A phenylalanine on one of the target's helices offers a broad aromatic face to an incoming binder, in a site built largely from isoleucines, leucines and lysines. The target is an XRE family transcriptional regulator from Candidatus Roizmanbacteria, and the binder is a helical miniprotein of 87 residues.

Target sequence: MVGYKRLTDISGYIKLLFNVRENFFYEKLGNVILRLRENKKLTQEQLCFLCEINRSYLFKIERGLTNPSIKTLSKICKTLRIKICDLIKKI

Starting binder: DEDDELFRELRELLKSPEYFIKALRIFKAGMDLEDLEEAEPILRIMRKAKARYAKNNELKPEDAEEAAAMIEEIEEEIEEAKEEEEQ

Predicted complex (target, then binder):
Amino acid sequence: MVGYKRLTDISGYIKLLFNVRENFFYEKLGNVILRLRENKKLTQEQLCFLCEINRSYLFKIERGLTNPSIKTLSKICKTLRIKICDLIKKI
Amino acid sequence: DEDDELFRELRELLKSPEYFIKALRIFKAGMDLEDLEEAEPILRIMRKAKARYAKNNELKPEDAEEAAAMIEEIEEEIEEAKEEEEQ
């Protein structure tokens, strides 16, 4: 993948999320989601079922390899019974 | 309505500048350019908060600079998405 526009055209911000500086932020977000899921004693498969998201997508989110959309974050928060603003505070 | 609740939660969070940069990073990275009905209200909330912090001198200079750059990028991407819809 080359050039700034190709990053935007193909996947938006996915390639930027592998940047080392941005990875630390998204690793923190993913870790918060993982911890919240484990506190509710849910497997990744169970959370994906409840949120109607792909298992591979959740795996990448929890590892900080991609950033979830706002809609996906909202679904995760509703399933885990936490407000999205409270999630942001934990990062 | 679920969108109204999200917007209320964001406004409450952004009463304080403490989480502004984190919220803006999440919005920028998670923005869905095919759903401008969600993106534009969130951007308005972020711009309103930034203006309030600037009026009250509540942001560190480096945070104010980072926020301005992110908002400009978001605005450019939204404008490009609108131009593509017109074709």
């Amino acid at each position: 993948m080359v050039g700034y526009k190709r990053l935007t055209d193909i996947s938006g911000y996915i390639k930027l999320l592998f940047n080392v500086r941005e990875n630390f932020f998204y690793e923190k977000l993913g870790n918060v989601i993982l911890r919240l899921r484990e506190n509710k004693k849910l497997t990744q498969e169970q959370l994906c079922f409840l949120c109607e998201i792909n298992r591979s997508y959740l795996f990448k989110i929890e590892r900080g390899l991609t950033n979830p959309s706002i809609k996906t974050l909202s679904k995760i928060c509703k399933t885990l019974r936490i407000k999205i603003c409270d999630l942001i505070k934990k990062i | 309505d679920e969108d109204d609740e999200l917007f209320r939660e964001l406004r409450e969070l952004l009463k304080s500048p403490e989480y502004f940069i984190k919220a803006l990073r999440i919005f920028k990275a998670g923005m869905d350019l095919e759903d401008l009905e969600e993106a534009e209200p969130i951007l308005r909330i972020m711009r309103k908060a930034k203006a309030r912090y600037a009026k009250n001198n509540e942001l560190k200079p480096e945070d104010a600079e980072e926020a301005a750059a992110m908002i400009e990028e978001i605005e450019e991407e939204i404008e490009e998405a609108k131009e593509e819809e017109e074709q």

Every structure here, and every gain, loss or tie, is computed rather than measured. Each mutant is compared with the working design, the best binder so far.

## Mutant 1: M31L, A69M

Binder M31, in a loop, and A69, on helix 4, make no lasting contact with the target. Are M31L and A69M predicted to make the binder stickier?

Result: Yes, stickier in the model, and both swaps are kept. M69 reaches target I14 and F18, while L31 finds no steady partner and binder G30 loses a backbone hydrogen bond to target I70. Methionine probably helps by covering a hydrophobic patch beyond alanine's reach, though neither swap is tested alone.

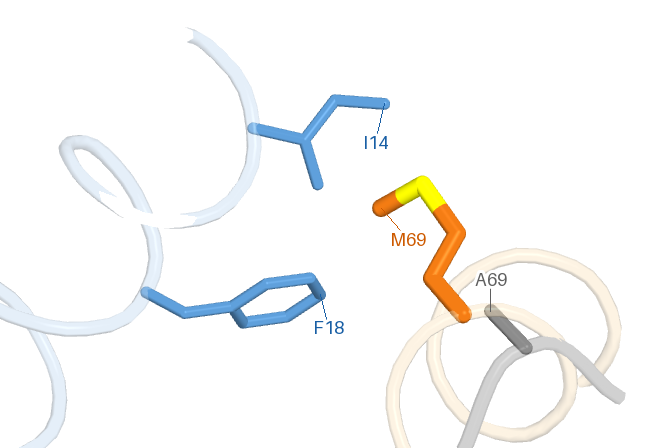
A69M beside target I14 and F18, with the old side chain gray, the new one orange and target residues blue. These views use one predicted model apiece and draw its polar contacts as dashes; only those that persist from model to model count as bonds in the text.

## Mutant 2: L13Y, D35E

Binder L13, on helix 1, rests against target C85 and I88, and loop residue D35 grazes target K71. Characterise the predicted outcome of L13Y with D35E.

Result: Greatly impaired binding is predicted, so both are dropped. Y13 keeps leucine's partners, and E35 has no steady contact. A bulky, polar-tipped ring may suit this patch poorly, but the contacts hardly explain so large a loss.

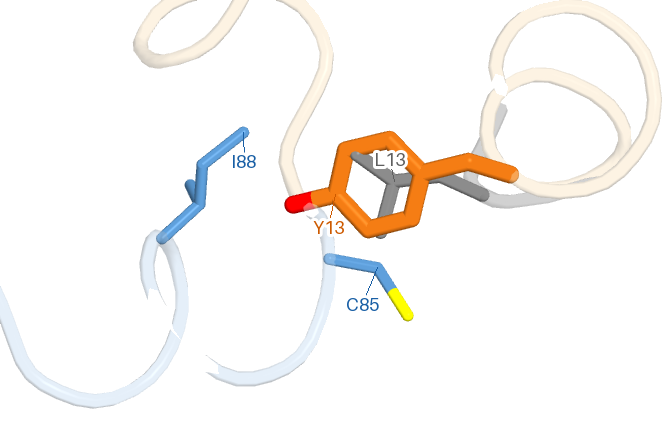
L13Y beside target C85 and I88.

## Mutant 3: F27H, E38Q

Binder F27, on helix 2, touches target I70. On helix 3, E38 lies against target K71 and hydrogen-bonds to its backbone. Could you say whether F27H with E38Q is favourable?

Result: Neutral in the prediction, and the working design stands. H27 still meets I70, and Q38 meets K71 without the hydrogen bond. Both swaps roughly preserve shape, which may be why they are tolerated.

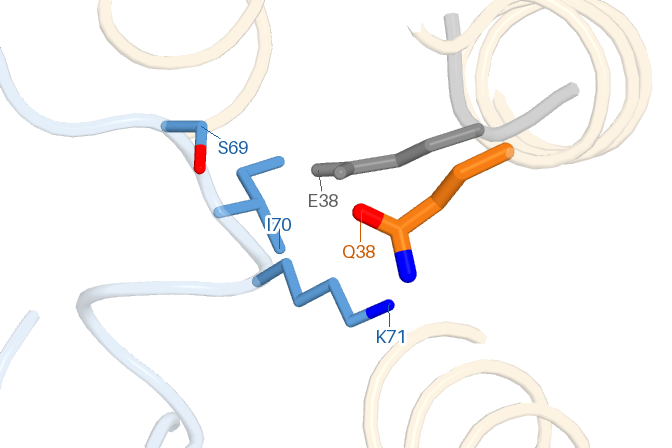
E38Q beside target S69, I70 and K71.

## Mutant 4: G30Q, M69F

Binder G30 ends helix 2, brushing target N67, P68 and S69, while M69 covers target I14 and F18. Do G30Q and M69F make the binder stickier?

Result: No, it is predicted to be far less sticky, and neither is kept. Q30 contacts all three loop residues and hydrogen-bonds to the N67 backbone, but F69 leaves its patch for target K15. Lost hydrophobic cover or crowding at the loop could be responsible.

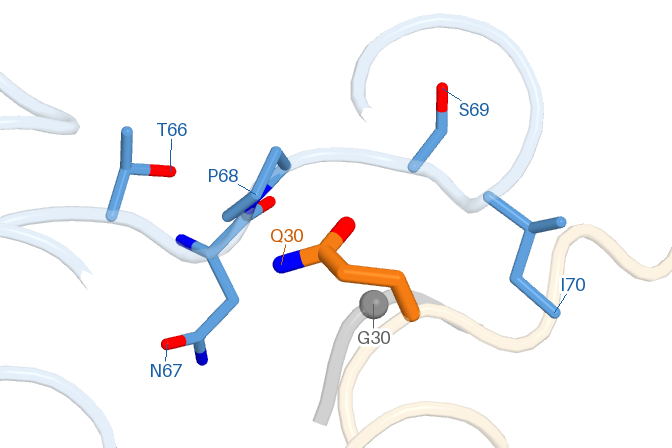
G30Q beside target N67, P68 and S69.

## Mutant 5: F27L, E38H

Binder F27 sits against target I70, and E38 engages target K71. Characterise the outcome of F27L with E38H.

Result: Predicted binding is impaired, so the pair is set aside. L27 retains I70, but H38 has no lasting partner. Unlike glutamine, histidine may lack the flexible reach to follow K71, although removing the ring at binder position 27 could also matter.

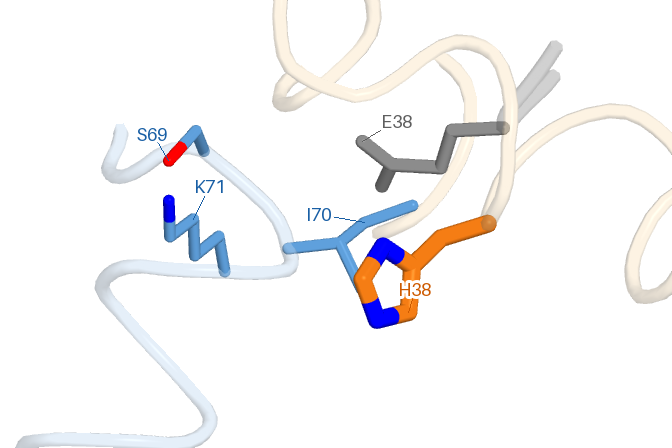
E38H beside target S69, I70 and K71.

## Mutant 6: A23G, I26V

On binder helix 2, A23 skims target I88, and I26 nestles among target F25, I70 and I88. Would you call A23G with I26V favourable?

Result: No, unfavourable as computed, and both are discarded. G23 still skims I88, but V26 no longer reaches I70. Shorter side chains probably underfill this hydrophobic surface, and glycine may loosen the helix. A new salt bridge from binder D63 to target R21 does not rescue the mutant.

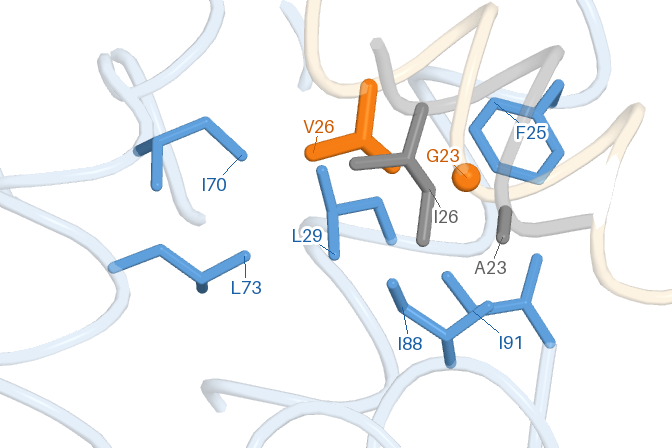
I26V and A23G with target F25, I70 and I88.

## Mutant 7: F27I, G30L

Binder F27 contacts target I70, while G30 lies lightly against the target loop from N67 to S69. Do F27I and G30L make the binder stickier?

Result: No, far less sticky in the model, and the working design is unchanged. The binder shifts, with L30 meeting target P68 and I70 while I27 loses steady contact. Leucine may wedge the helix out of place once the phenylalanine ring is gone.

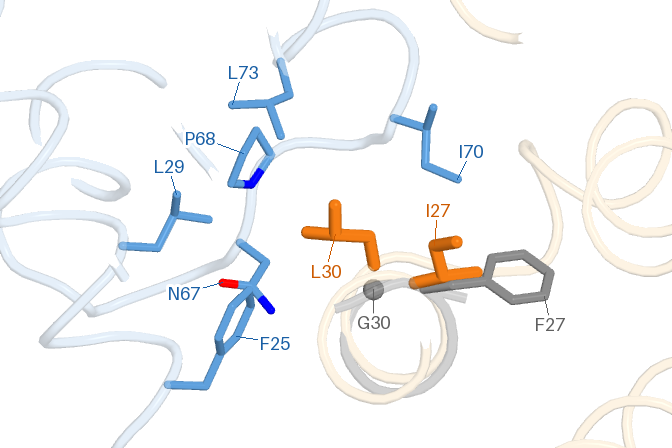
G30L and F27I near target N67, P68 and I70, with the old binder laid onto the new pose.

## Mutant 8: G30L, M69W

Binder G30 only brushes the target loop, and M69 lies on target I14 and F18. Characterise the outcome of G30L with M69W.

Result: Binding is predicted to be impaired, and neither swap stays. W69 retains both partners, while L30 presses on target N67, P68 and I70. Both G30L mutants lose ground and alter how binder A29 meets target N67, suggesting an awkward fit for leucine, though each carries a second swap.

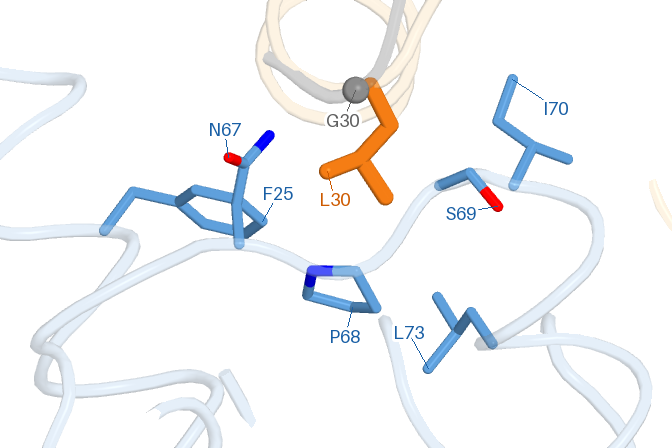
G30L beside target N67, P68 and I70.

## Mutant 9: L13F, I26Q

Binder L13 covers target C85 and I88, and I26 contacts target F25, I70 and I88. Could you say whether L13F with I26Q is favourable?

Result: No, strongly unfavourable in the prediction, and both are dropped. The binder cannot be placed reliably, so its new contacts are unknown. Burying glutamine's polar amide among hydrophobic residues is a plausible cost, and the larger F13 may add to it.

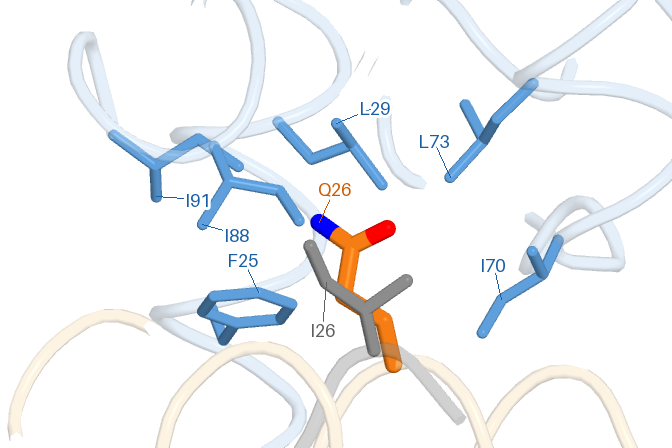
I26Q laid onto the working design's pose, near target F25, I70 and I88.

## Mutant 10: G30H, E66D

Binder G30 borders the target loop. On helix 4, E66 touches target F18 and forms a salt bridge with target R21. Do G30H and E66D make the binder stickier?

Result: No, about equally sticky as modelled, so the working design stays. D66 preserves both interactions. H30 meets target I70 and K71, perhaps offsetting binder E38's lost hold on K71. Position 30 can therefore accommodate something larger than glycine, at least in this pairing.

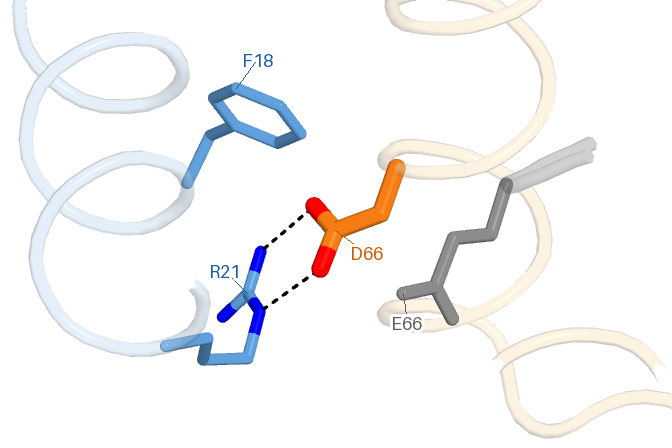
E66D beside target F18 and R21.

## Mutant 11: E9K, K22A

Binder E9, on helix 1, touches target I84 and hydrogen-bonds to its backbone. K22, on helix 2, grazes target F25, I88, K89 and I91. Characterise the outcome of E9K with K22A.

Result: Predicted binding is severely impaired, and the pair is rejected. No dependable arrangement emerges to explain why. Lysine cannot accept a backbone hydrogen bond as glutamate can, and may be repelled by target K83. Alanine also removes a long side chain from the edge of the hydrophobic surface.

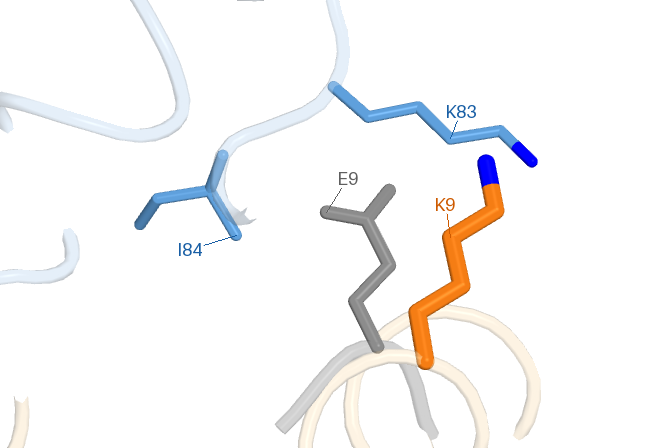
E9K laid onto the working design's pose, beside target K83 and I84.

## Mutant 12: Y19A, A23Y

On binder helix 2, Y19 leans on target K89, and A23 just reaches target I88. Would you expect Y19A with A23Y to be favourable?

Result: No, the computed effect is strongly unfavourable, and neither is kept. Y23 contacts target I70, I84 and I88, while A19 gives up K89 and only grazes I88. Tyrosine may be too large for position 23 despite its added contacts, or the lost packing at 19 may dominate.

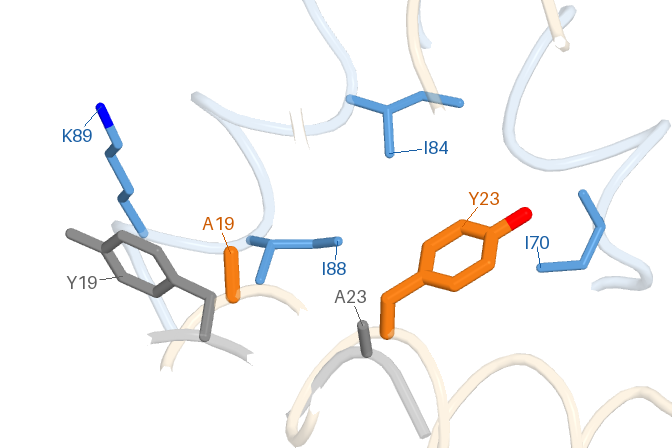
A23Y and Y19A with target I70, I84, I88 and K89.

## Mutant 13: L13A, P61E

Binder L13 touches target C85 and I88, whereas P61, on helix 4, has no steady target partner. Do L13A and P61E make the binder stickier?

Result: No, it is predicted to be about equally sticky, and the swaps are not carried forward. A13 keeps only C85, and E61 gains no contact. Binder Y19 and K22 now settle against I88, possibly making up for the missing leucine.

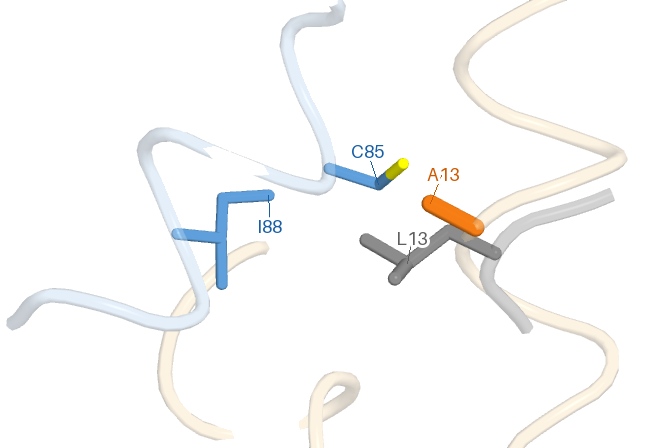
L13A beside target C85 and I88.

## Mutant 14: Y19W, I26F

Binder Y19 rests on target K89, and I26 on target F25, I70 and I88. Characterise the outcome of Y19W with I26F.

Result: Modelled binding is greatly impaired, so both are discarded. W19 keeps K89, while F26 adds target L29, L73 and I91 but loses I70. Touching more residues need not mean fitting better, and the larger rings may keep helix 2 from seating well.

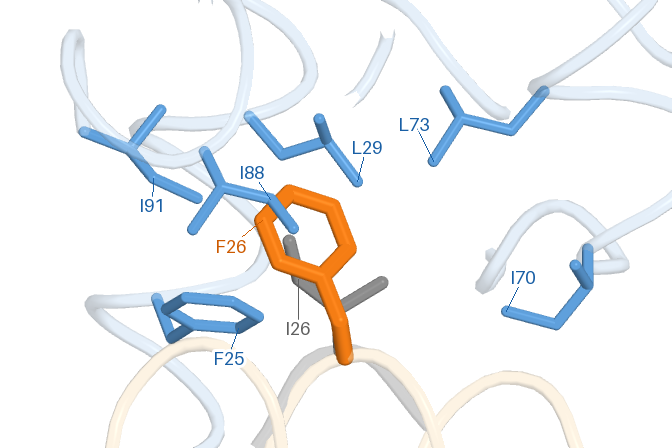
I26F among target F25, L29, I70, L73, I88 and I91.

## Mutant 15: Y19L, K28Y

Binder Y19 contacts target K89, and K28, further along helix 2, brushes target E22. Could you say whether Y19L with K28Y is favourable?

Result: Yes, favourable in the prediction, and this becomes the working design. L19 meets target I88 as well as K89, while Y28 still only brushes E22. Binder K22 also gains target I88, and I26 gains target L73. Leucine may let the helix sit more snugly, though Y28 could contribute.

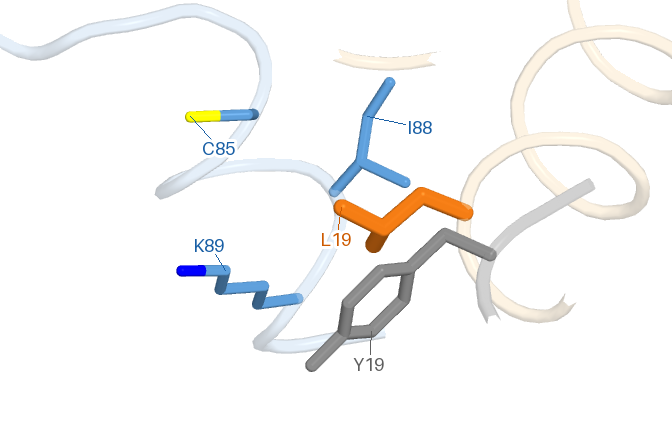
Y19L beside target C85, I88 and K89.

## Mutant 16: L13A, P41R

Binder L13 still covers target C85 and I88, and P41, on helix 3, makes no lasting target contact. Do L13A and P41R make the binder stickier?

Result: Yes, stickier as computed, and both are kept. A13 retains only C85, R41 has no steady partner, and binder E9 regains the hydrogen bond to the target I84 backbone that it lost in mutant 15. Since L13A was neutral alongside P61E, the gain may reflect the new L19 background or the removal of a helix-straining proline. The contacts do not settle it.

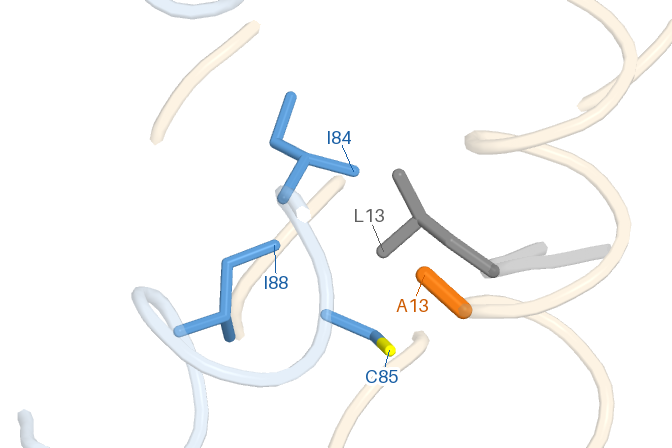
L13A beside target I84, C85 and I88.

## Mutant 17: L10F, K22Y

Binder L10, on helix 1, has no steady target contact, while K22 now lies against target F25 and I88. Characterise the outcome of L10F with K22Y.

Result: Severely impaired binding is predicted, and the working design stands. The modelled complex is too uncertain to read contacts from. A rigid ring may not fit where lysine's flexible chain does, or F10 may disturb the binder's own packing.

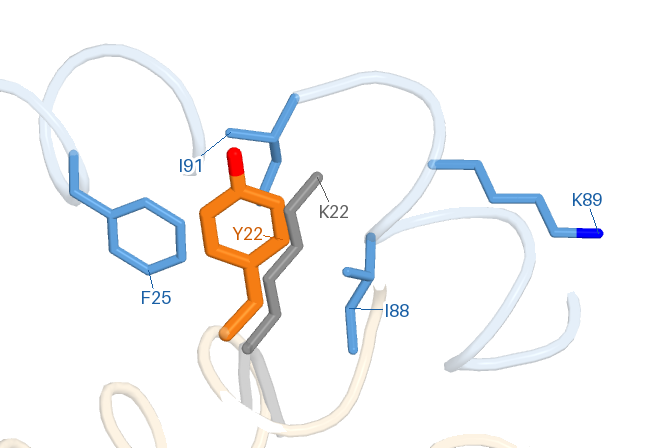
K22Y with target F25, I88, K89 and I91.

## Mutant 18: A23V, A29G

On binder helix 2, A23 lightly touches target I70 and I88, and A29 sits against target Y26 and N67. Would you call A23V with A29G favourable?

Result: Yes, favourable in the model, and both are adopted. V23 keeps the same light contacts, while G29 trades alanine's packing for a backbone hydrogen bond to N67. Binder I26 gains target L29, and E9 again lies against target I84. The pair may let helix 2 settle closer, but neither swap can be credited alone.

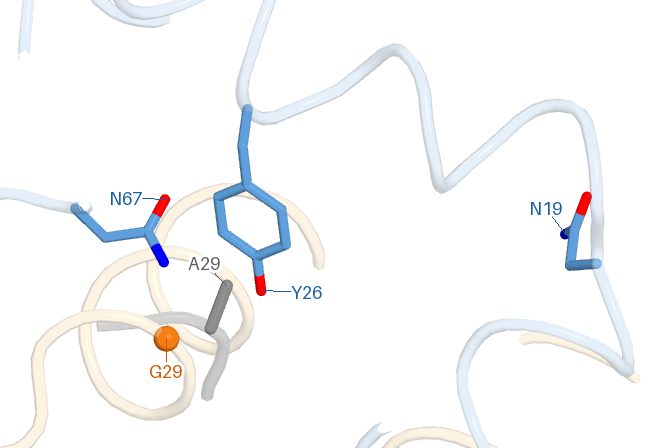
A29G beside target N19, Y26 and N67.

## What the target wants

Mutant 18 is the best design overall, predicted to bind far better than the start. It carries L13A, Y19L, A23V, K28Y, A29G, M31L, P41R and A69M.

Final binder: DEDDELFRELREALKSPELFIKVLRIFYGGLDLEDLEEAERILRIMRKAKARYAKNNELKPEDAEEAAMMIEEIEEEIEEAKEEEEQ

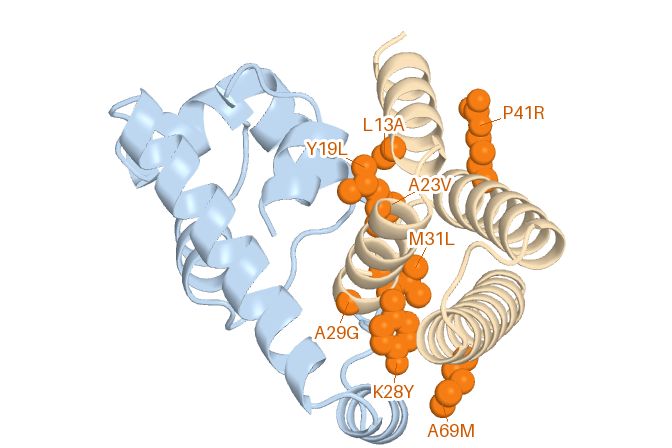
The final complex, with the target pale blue, the binder pale orange and side chains that differ from the start as orange spheres.

The predictions favour medium-sized aliphatic side chains at the centre of binder helix 2. I26 meets target F25, L29, I70, L73 and I88, flanked by L19, a compact V23 and the flexible K22. A ring at binder position 27 suits target I70, and G29 offers its backbone to target N67.

Around that centre, they favour acidic binder residues: E9 at the backbone of target I84, E2 and E5 opposite target K78, and E38 opposite target K71. Alanine suffices at binder position 13, and M69 supplies hydrophobic reach to target F18. In the final model, binder Y28, L31 and E77 also gather around target L7.

Because the swaps come in pairs, the cautions are inferences. The predictions argue against large aromatics at binder positions 13, 22, 23 and 26, a shorter or polar residue at 26, lysine at 9, and leucine or glutamine at 30. Overall, they favour a close hydrophobic fit over added bulk.